Substitutions in a nanobody designed against a DUF3299 protein

The target is a DUF3299 domain-containing protein from Rhodobacterales.

Target sequence: MRALPLIALALLSQPAMANPWDLITGITYKETETETSWSVEKTIPEELRAQAGEFTITGFYVPVEAQAQVTQFLLVPDPADCPFCGTNGYGPTLEVQMSRPVPDMAEATEVTVTGTLNFDESPETYRAVFLTEGALVN

Starting nanobody, numbered sequentially rather than by an antibody scheme: EVQLVESGGGLVQPGGSLTLSCAASGSTSSINVMAWYRQAPGKKRELVAGILNNGVTYYMDSVKGRFTISRDNAKNSVYLQMNSLRAEDTAVYYCAAFNMFFSTADYWGQGTLVTVSS

Here is the predicted structure of the unmutated complex.
């Protein structure tokens, strides 16, 4: 009798990435206000910080300026979302700075953008995360 | 630096109307959002309406159809037309201005009181 060697079945790793918008909406804000100052402390999910650098996200275009060519815009996760509707004055949004100008798009156009994910640690603004070197995908 | 000056608040009966105005002055070229917030006693400040430079508007659900935000870009001013006012609209109304890109600091007016009471 020849015993066959036991072949260990290697489990294929599955994608473990959370929805990027779930991570962005997980950012929390703690305001501190005195008679002479205002500041905001941001708590950014560790999983979102781990995606610093190259980042791809699909969202809905929010035209902020009336321009024929745009170099920056906002994305929201739902076409009905208000980019500044929230108890802290900042909704679930992502600022996108493009590597080169693109033609303006219709409001709420669904786009996928790839670029470099950055974090804004300044206590003087609600902006916490933004994309640079943006390029449209497809 | 941006300064925001609100006006138009006051006492009004239920079902009445008021128009709030907010004039922005100073270094306004970086502003791309203007909005109205309100705060009732003992409550958190909440967005009422907002307008982007391109004219896109947003409203909280309880004011849709009753309130209208508008903007005069030449005057750097934003207006809130409030119709069919209710007691729950009583609050201090604040004008706010934002830059959503490269943002430094949000700007707020000192507020104007709206009281809806018979």
């Amino acid at each position: 009798m020849r015993a066959l060697p036991l072949i260990a079945l290697a489990l294929l790793s599955q994608p473990a990435m959370a929805n990027p918008w779930d991570l962005i909406t997980g950012i929390t804000y703690k305001e501190t206000e005195t008679e002479t100052s205002w500041s905001v402390e941001k708590t950014i999910p560790e999983e979102l910080r781990a995606q610093a650098g190259e980042f791809t996200i699909t969202g809905f275009y929010v035209p902020v300026e009336a321009q024929a060519q745009v170099t920056q815009f906002l994305l929201v996760p739902d076409p009905a979302d208000c980019p500044f509707c929230g108890t802290n004055g900042y909704g679930p949004t992502l600022e996108v700075q493009m590597s080169r100008p693109v033609p303006d798009m219709a409001e709420a156009t669904e786009v996928t953008v790839t670029g470099t994910l950055n974090f804004d640690e300044s206590p003087e603004t609600y902006r916490a995360v933004f994309l640079t070197e943006g390029a449209l995908v497809n | 630096e941006v300064q925001l000056v609100e006006s138009g608040g006051g006492l009004v009966q239920p079902g009445g109307s008021l128009t709030l105005s907010c004039a922005a002055s100073g270094s306004t070229s970086s502003i791309n959002v203007m909005a109205w917030y309100r705060q009732a006693p003992g409550k958190k400040r909440e967005l009422v309406a907002g307008i982007l430079n391109n004219g896109v508007t947003y409203y909280m659900d309880s004011v849709k159809g009753r309130f209208t935000i508008s903007r005069d870009n030449a005057k750097n001013s934003v207006y809130l037309q409030m119709n069919s006012l209710r007691a729950e609209d009583t609050a201090v109304y604040y004008c706010a201005a934002f830059n959503m890109f490269f943002s430094t600091a949000d700007y707020w007016g000192q507020g104007t009181l709206v009281t809806v009471s018979s």

All structures and outcomes here are computed predictions, with nothing measured in the laboratory.

1. Asp106→Pro, in the binder's CDR3, leaves predicted binding about the same. The aspartate has no steady partner, whereas the proline ring rests against target Tyr126. Elsewhere, binder Ala105 gains contact with target Trp38, but binder Asn54 loses its hydrogen bond to the backbone of target Pro63. Such gains and losses may cancel. The starting design remains the running best.

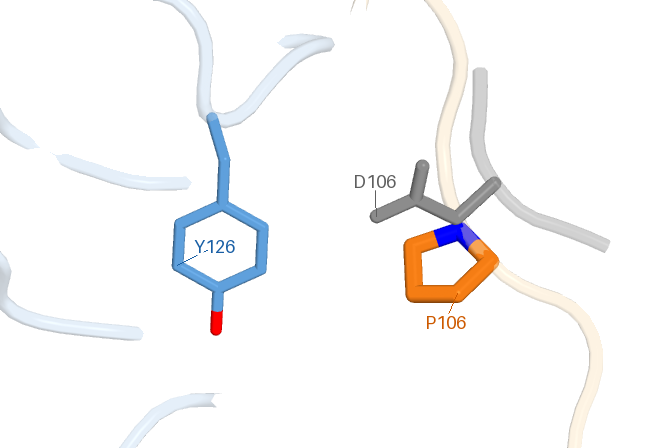
Asp106→Pro beside target Tyr126, with the old side chain in gray, the new one in orange and the target in blue. Only one of the repeated predictions is pictured each time, with dashes for its possible hydrogen bonds; a bond that most other predictions lack is treated as absent in the text.

2. With Ser103→Lys and Asp106→Pro together in CDR3, the nanobody is predicted to bind far better. Ser103 only grazes the target, but the longer lysine lies against target Tyr90, Tyr126 and Arg127 and hydrogen-bonds to Thr93, while its backbone bonds to Thr125 and Tyr126. Target Tyr90 also meets binder Pro106 and the backbone of binder Thr104. Since the proline alone makes little difference, the lysine probably drives the gain by tying CDR3 to these target loops, though it may need the proline's help. Both substitutions are carried forward.

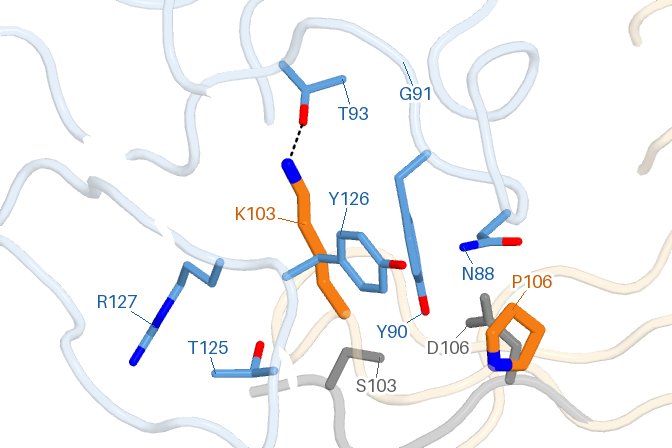
Ser103→Lys and Asp106→Pro near target Tyr90, Thr93, Thr125, Tyr126 and Arg127, with the old binder laid onto the new pose.

3. Asn54→Ser, in CDR2, improves the modelled interface. Like the asparagine, the serine hydrogen-bonds to the backbone of target Pro63, pairs backbone to backbone with Val64 and touches Glu65, but it no longer reaches Ala66. Binder Val56 now meets target Pro63 as well. A smaller polar side chain may let CDR2 sit more comfortably against this loop while keeping its hydrogen bonds. This variant becomes the running best.

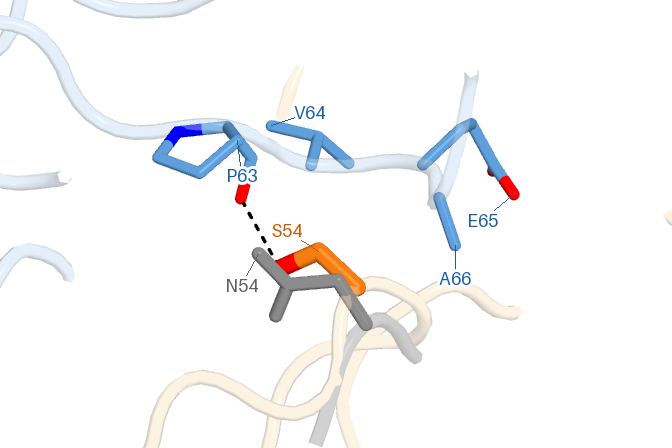
Asn54→Ser beside target Pro63, Val64, Glu65 and Ala66.

4. Ala105→Arg, in CDR3, is predicted to be harmless but no help. The arginine keeps the alanine's contact with target Trp38 and adds a salt bridge to target Glu33. The cost of desolvating the charges and ordering a long side chain may use up what the bridge provides. The running best keeps Ala105.

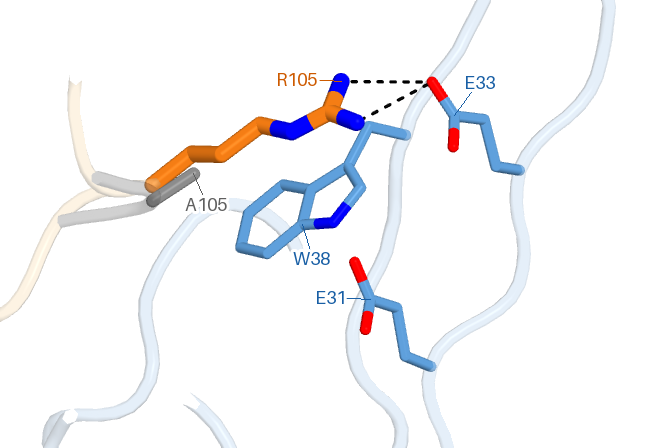
Ala105→Arg with target Glu31, Glu33 and Trp38.

5. After Thr104→Met in CDR3, predicted binding is essentially unchanged. Either residue hydrogen-bonds to target Tyr90 through its backbone. That interaction needs no particular side chain, which probably explains why a small polar residue and a longer hydrophobic one serve equally. The substitution is not kept.

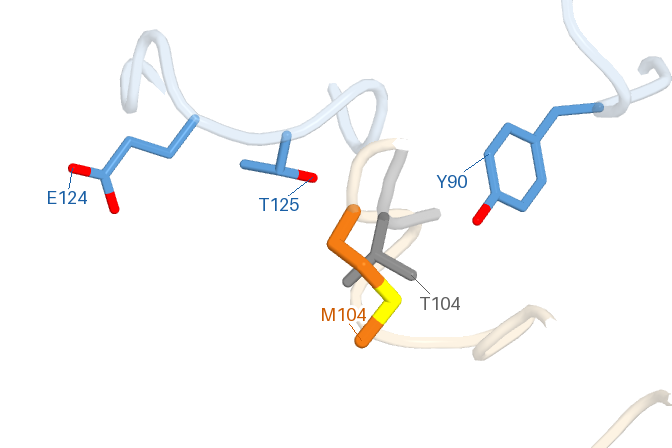
Thr104→Met with target Tyr90, Glu124 and Thr125.

6. Combining Asn53→Val in CDR2 with Met100→Phe in CDR3 gives a modelled interface about as good as the running best. Valine gives up the asparagine's hydrogen bond to target Glu65 but preserves the backbone pairing with target Val64. Phenylalanine occupies the same largely hydrophobic patch as methionine, formed by target Leu74, Pro83, Phe84 and Tyr90. Both changes may be tolerated, or one may offset the other. Neither is carried forward.

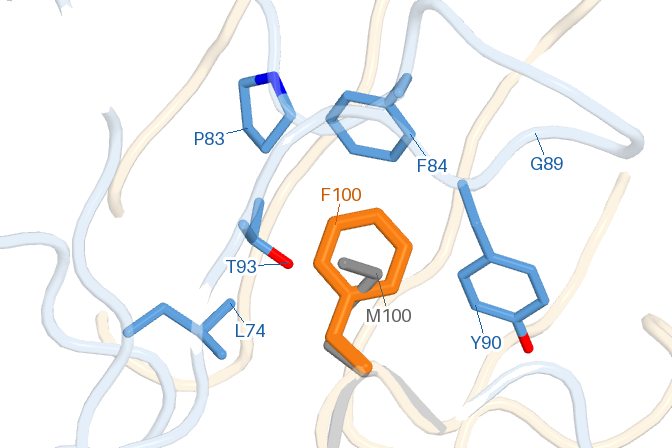
Met100→Phe among target Leu74, Pro83, Phe84 and Tyr90.

7. The variant with Ser54→Met in CDR2 and Lys103→Arg in CDR3 is predicted to bind far worse. Methionine still touches target Pro63 and Glu65 but loses the serine's hydrogen bonds to the Pro63 and Val64 backbones, and binder Asn53 loses its own backbone bond to Val64. Arginine retains the lysine's contacts and adds hydrogen bonds to target Gly91 and Thr125. The likelier culprit is therefore the bulky methionine disturbing the fit of CDR2, although neither substitution is tested alone. The running best stands.

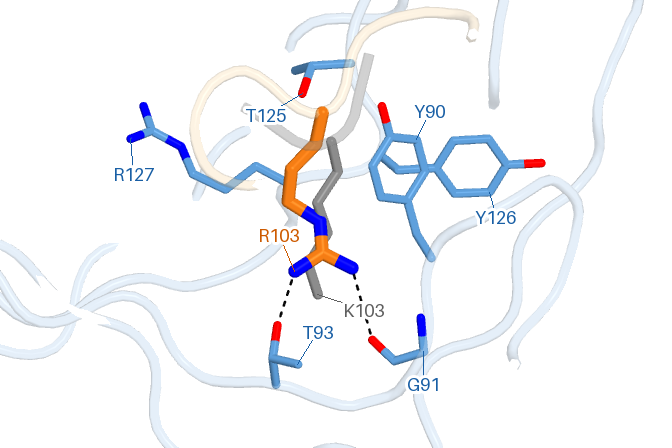
Lys103→Arg with target Tyr90, Gly91, Thr93, Thr125, Tyr126 and Arg127.

8. Phe101→Ser, in CDR3, has little effect on predicted binding. The phenyl ring spans target Val64, Gln72, Phe73, Leu74 and Glu95, whereas the serine hydrogen-bonds to Gln72 and touches Glu95. This patch is partly polar, so a hydrogen bond may make up for some of the lost packing. A residue with broad contacts is not necessarily indispensable. Phe101 stays in the running best.

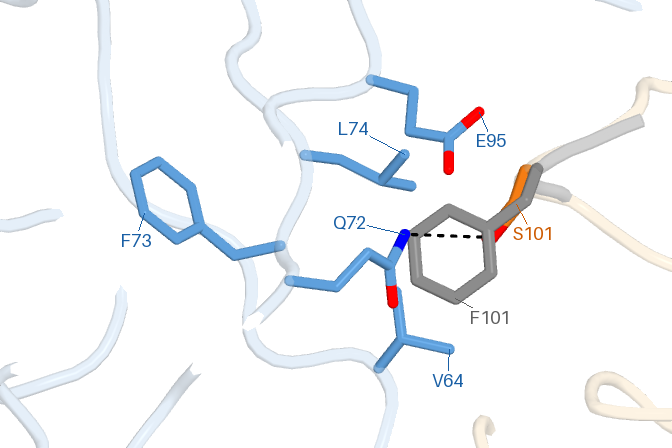
Phe101→Ser with target Val64, Gln72, Phe73, Leu74 and Glu95.

9. When CDR3 carries both Phe101→Glu and Lys103→Leu, predicted binding is weaker. The glutamate trades much of the ring's packing for a hydrogen bond to target Gln72, as serine does, but also puts a negative charge against target Glu95. The leucine keeps the lysine's contacts with target Tyr90, Tyr126 and Arg127, yet has no polar tip to bond to Thr93. Charge repulsion, the missing hydrogen bond or both could account for the decline. Both substitutions are set aside.

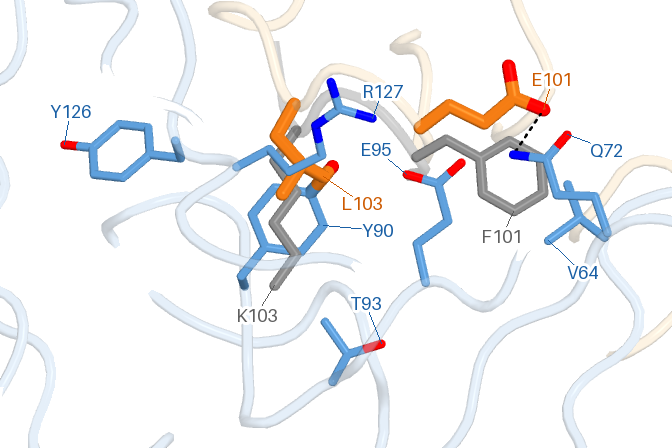
Phe101→Glu and Lys103→Leu with target Gln72, Tyr90, Thr93, Glu95, Tyr126 and Arg127.

10. Thr104→Phe and Ala105→Met, adjacent in CDR3, are together predicted to be neutral. Binder residue 104 still bonds to target Tyr90 through its backbone, and residue 105 still leans on target Trp38. Neither larger side chain finds a new partner, suggesting that extra hydrophobic bulk has little to do here. The running best is unchanged.

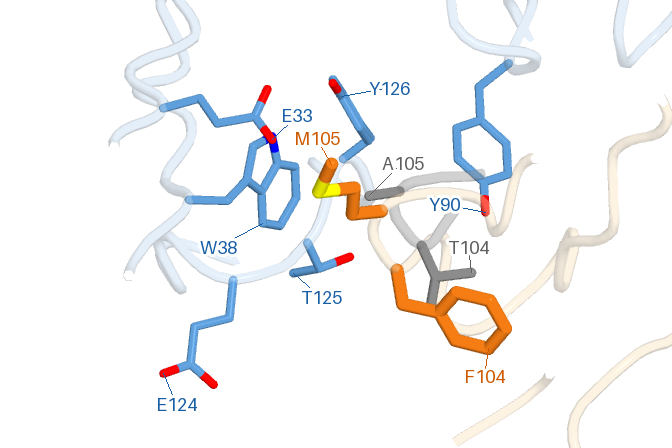
Thr104→Phe and Ala105→Met with target Glu33, Trp38, Tyr90 and Tyr126.

11. Val33→Gly, in CDR1, makes predicted binding stronger. The valine presses against target Phe84, which the glycine hardly reaches. However, binder Ala35 and Leu52 now meet that ring, and binder Phe98 reaches target Gly89, while binder Met100 loses contact with target Leu74. Removing a branched side chain may give Phe84 room to settle among the surrounding binder residues. This variant is the new running best.

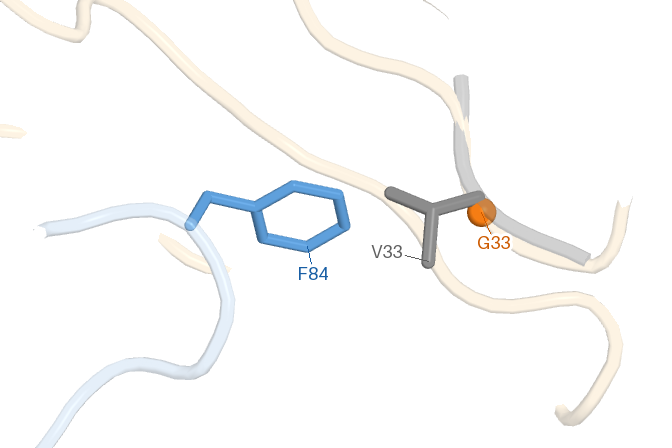
Val33→Gly beside target Phe84.

12. With Phe98→Tyr and Lys103→Tyr in CDR3, the modelled interface deteriorates. Tyr98 touches target Phe84, Gly89 and Tyr90 just as the phenylalanine does. Tyr103 reproduces the lysine's contacts with target Tyr90, Tyr126 and Arg127, along with its hydrogen bonds to Thr93. The contacts do not explain the loss, and it cannot be assigned to either substitution alone. The running best retains Phe98 and Lys103.

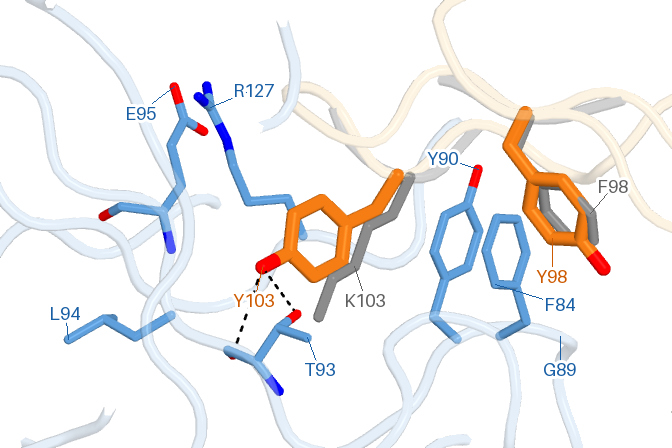
Phe98→Tyr and Lys103→Tyr with target Phe84, Gly89, Tyr90, Thr93, Glu95 and Arg127.

13. Phe101→Ser, now made in the binder carrying Gly33, again leaves predicted binding about level. The ring's contacts with target Val64, Gln72, Phe73, Leu74 and Glu95 give way to a hydrogen bond with Gln72, and binder Lys103 gains a bond to the backbone of target Gly91. The same result in another background strengthens the inference that this position need not be aromatic. The serine is not adopted.

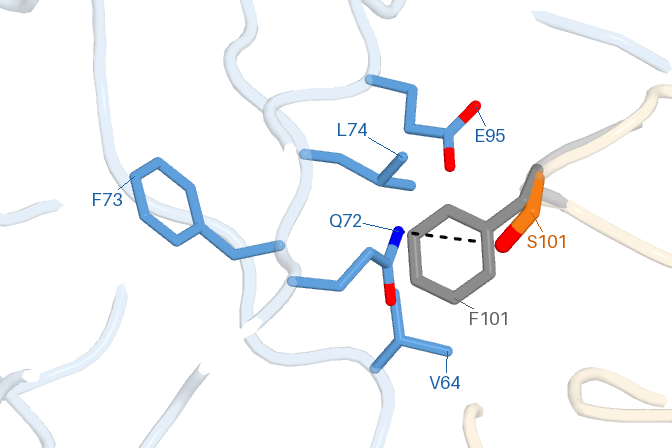
Phe101→Ser beside target Val64, Gln72, Phe73, Leu74 and Glu95.

14. The CDR2 substitution Leu52→Val is predicted to be harmless, with no clear gain. The shorter valine maintains the leucine's contact with target Phe84 and also touches target Val64, while binder Met100 loses contact with target Tyr90. Either aliphatic side chain seems adequate beside the Phe84 ring. Leu52 remains in the running best.

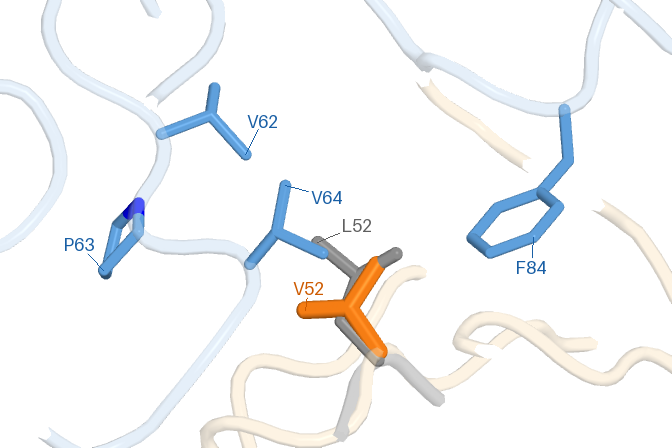
Leu52→Val with target Val62, Pro63, Val64 and Phe84.

15. Gly50→Tyr, also in CDR2, is predicted to be harmful. Glycine makes only glancing contact with target Phe84, whereas tyrosine lies against target Cys82, Pro83 and Phe84. In exchange, binder Tyr58 loses its hold on Pro83 and Phe84, and binder Ala35 parts from Phe84. The new ring appears to crowd a space the target already uses, displacing existing contacts. The running best keeps Gly50.

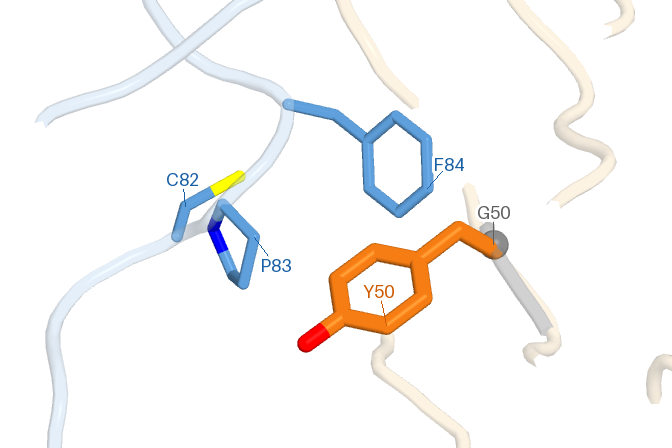
Gly50→Tyr with target Cys82, Pro83 and Phe84.

16. Pairing Gly33→Ala in CDR1 with Phe102→Thr in CDR3 makes little difference to predicted binding. Alanine restores direct contact with target Phe84, perhaps because a methyl group fits where valine is too large. Threonine loses both the phenylalanine's packing against target Arg127 and its backbone bond to that residue, and binder Asn99 loses its backbone bond to target Tyr90. These interactions may be dispensable, unless the alanine compensates for them. Neither substitution is kept.

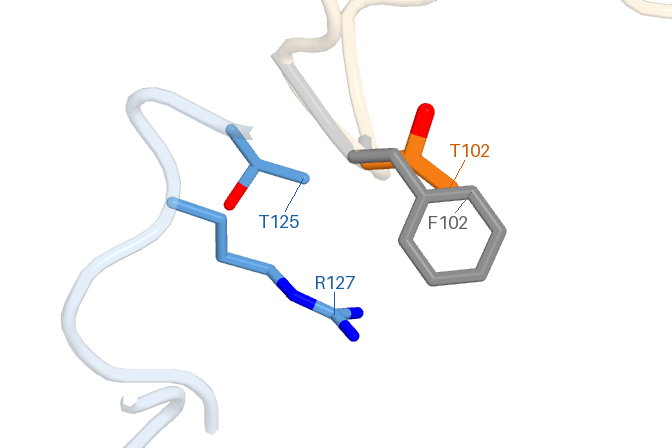
Phe102→Thr with target Thr125 and Arg127.

17. With Ile51→Asn in CDR2, the modelled interface is about as good as before. Both residues lie at the edge of contact with target Phe84, so the change from hydrophobic to polar probably alters little of the surface that the target meets. The running best retains Ile51.

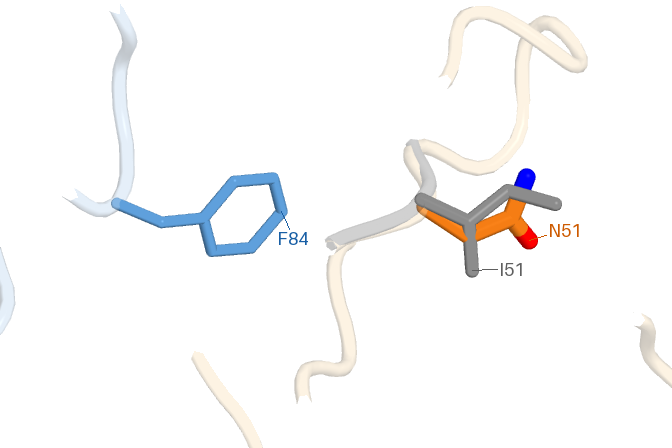
Ile51→Asn near target Phe84.

The best design of the series is variant 11, which carries Val33→Gly, Asn54→Ser, Ser103→Lys and Asp106→Pro. It is predicted to bind far better than the starting nanobody, and its interface is modelled with confidence.

Final sequence: EVQLVESGGGLVQPGGSLTLSCAASGSTSSINGMAWYRQAPGKKRELVAGILNSGVTYYMDSVKGRFTISRDNAKNSVYLQMNSLRAEDTAVYYCAAFNMFFKTAPYWGQGTLVTVSS

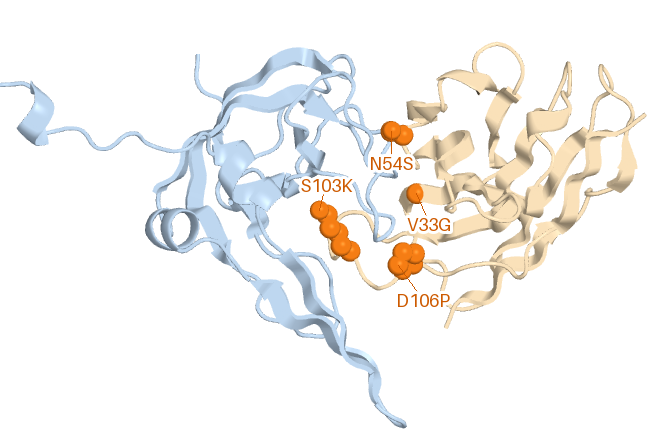
The final complex, with the target in pale blue, the binder in pale orange and the side chains that differ from the start as orange spheres.

The predictions favor a binder that gives target Phe84 a roomy hydrophobic seat. Binder Ala35, Leu47, Leu52, Tyr58, Phe98 and Met100 surround this residue, and binder Tyr37 hydrogen-bonds to its backbone. Positions 33 and 50 are best kept small, since glycine is preferred to valine at the first and to tyrosine at the second.

Along target Pro63 to Glu65, they favor backbone pairing by binder residues 53 and 54, with a small hydrogen-bonding side chain such as serine at 54. At binder position 103 they favor lysine, which combines contact with target Tyr90, Tyr126 and Arg127 and hydrogen bonding to Thr93. Methionine at 54, tyrosine at 98, glutamate at 101, and arginine, leucine or tyrosine at 103 are best avoided, although each appears only in a double substitution and may not itself be at fault.

Elsewhere the modelled interface is more forgiving. Binder position 101 accepts serine, and positions 104 and 105 accept larger residues without benefit. Against this target, the predictions favor leaving room for Phe84 and preserving the hydrogen bonds around binder positions 54 and 103 over simply adding bulk or contacts.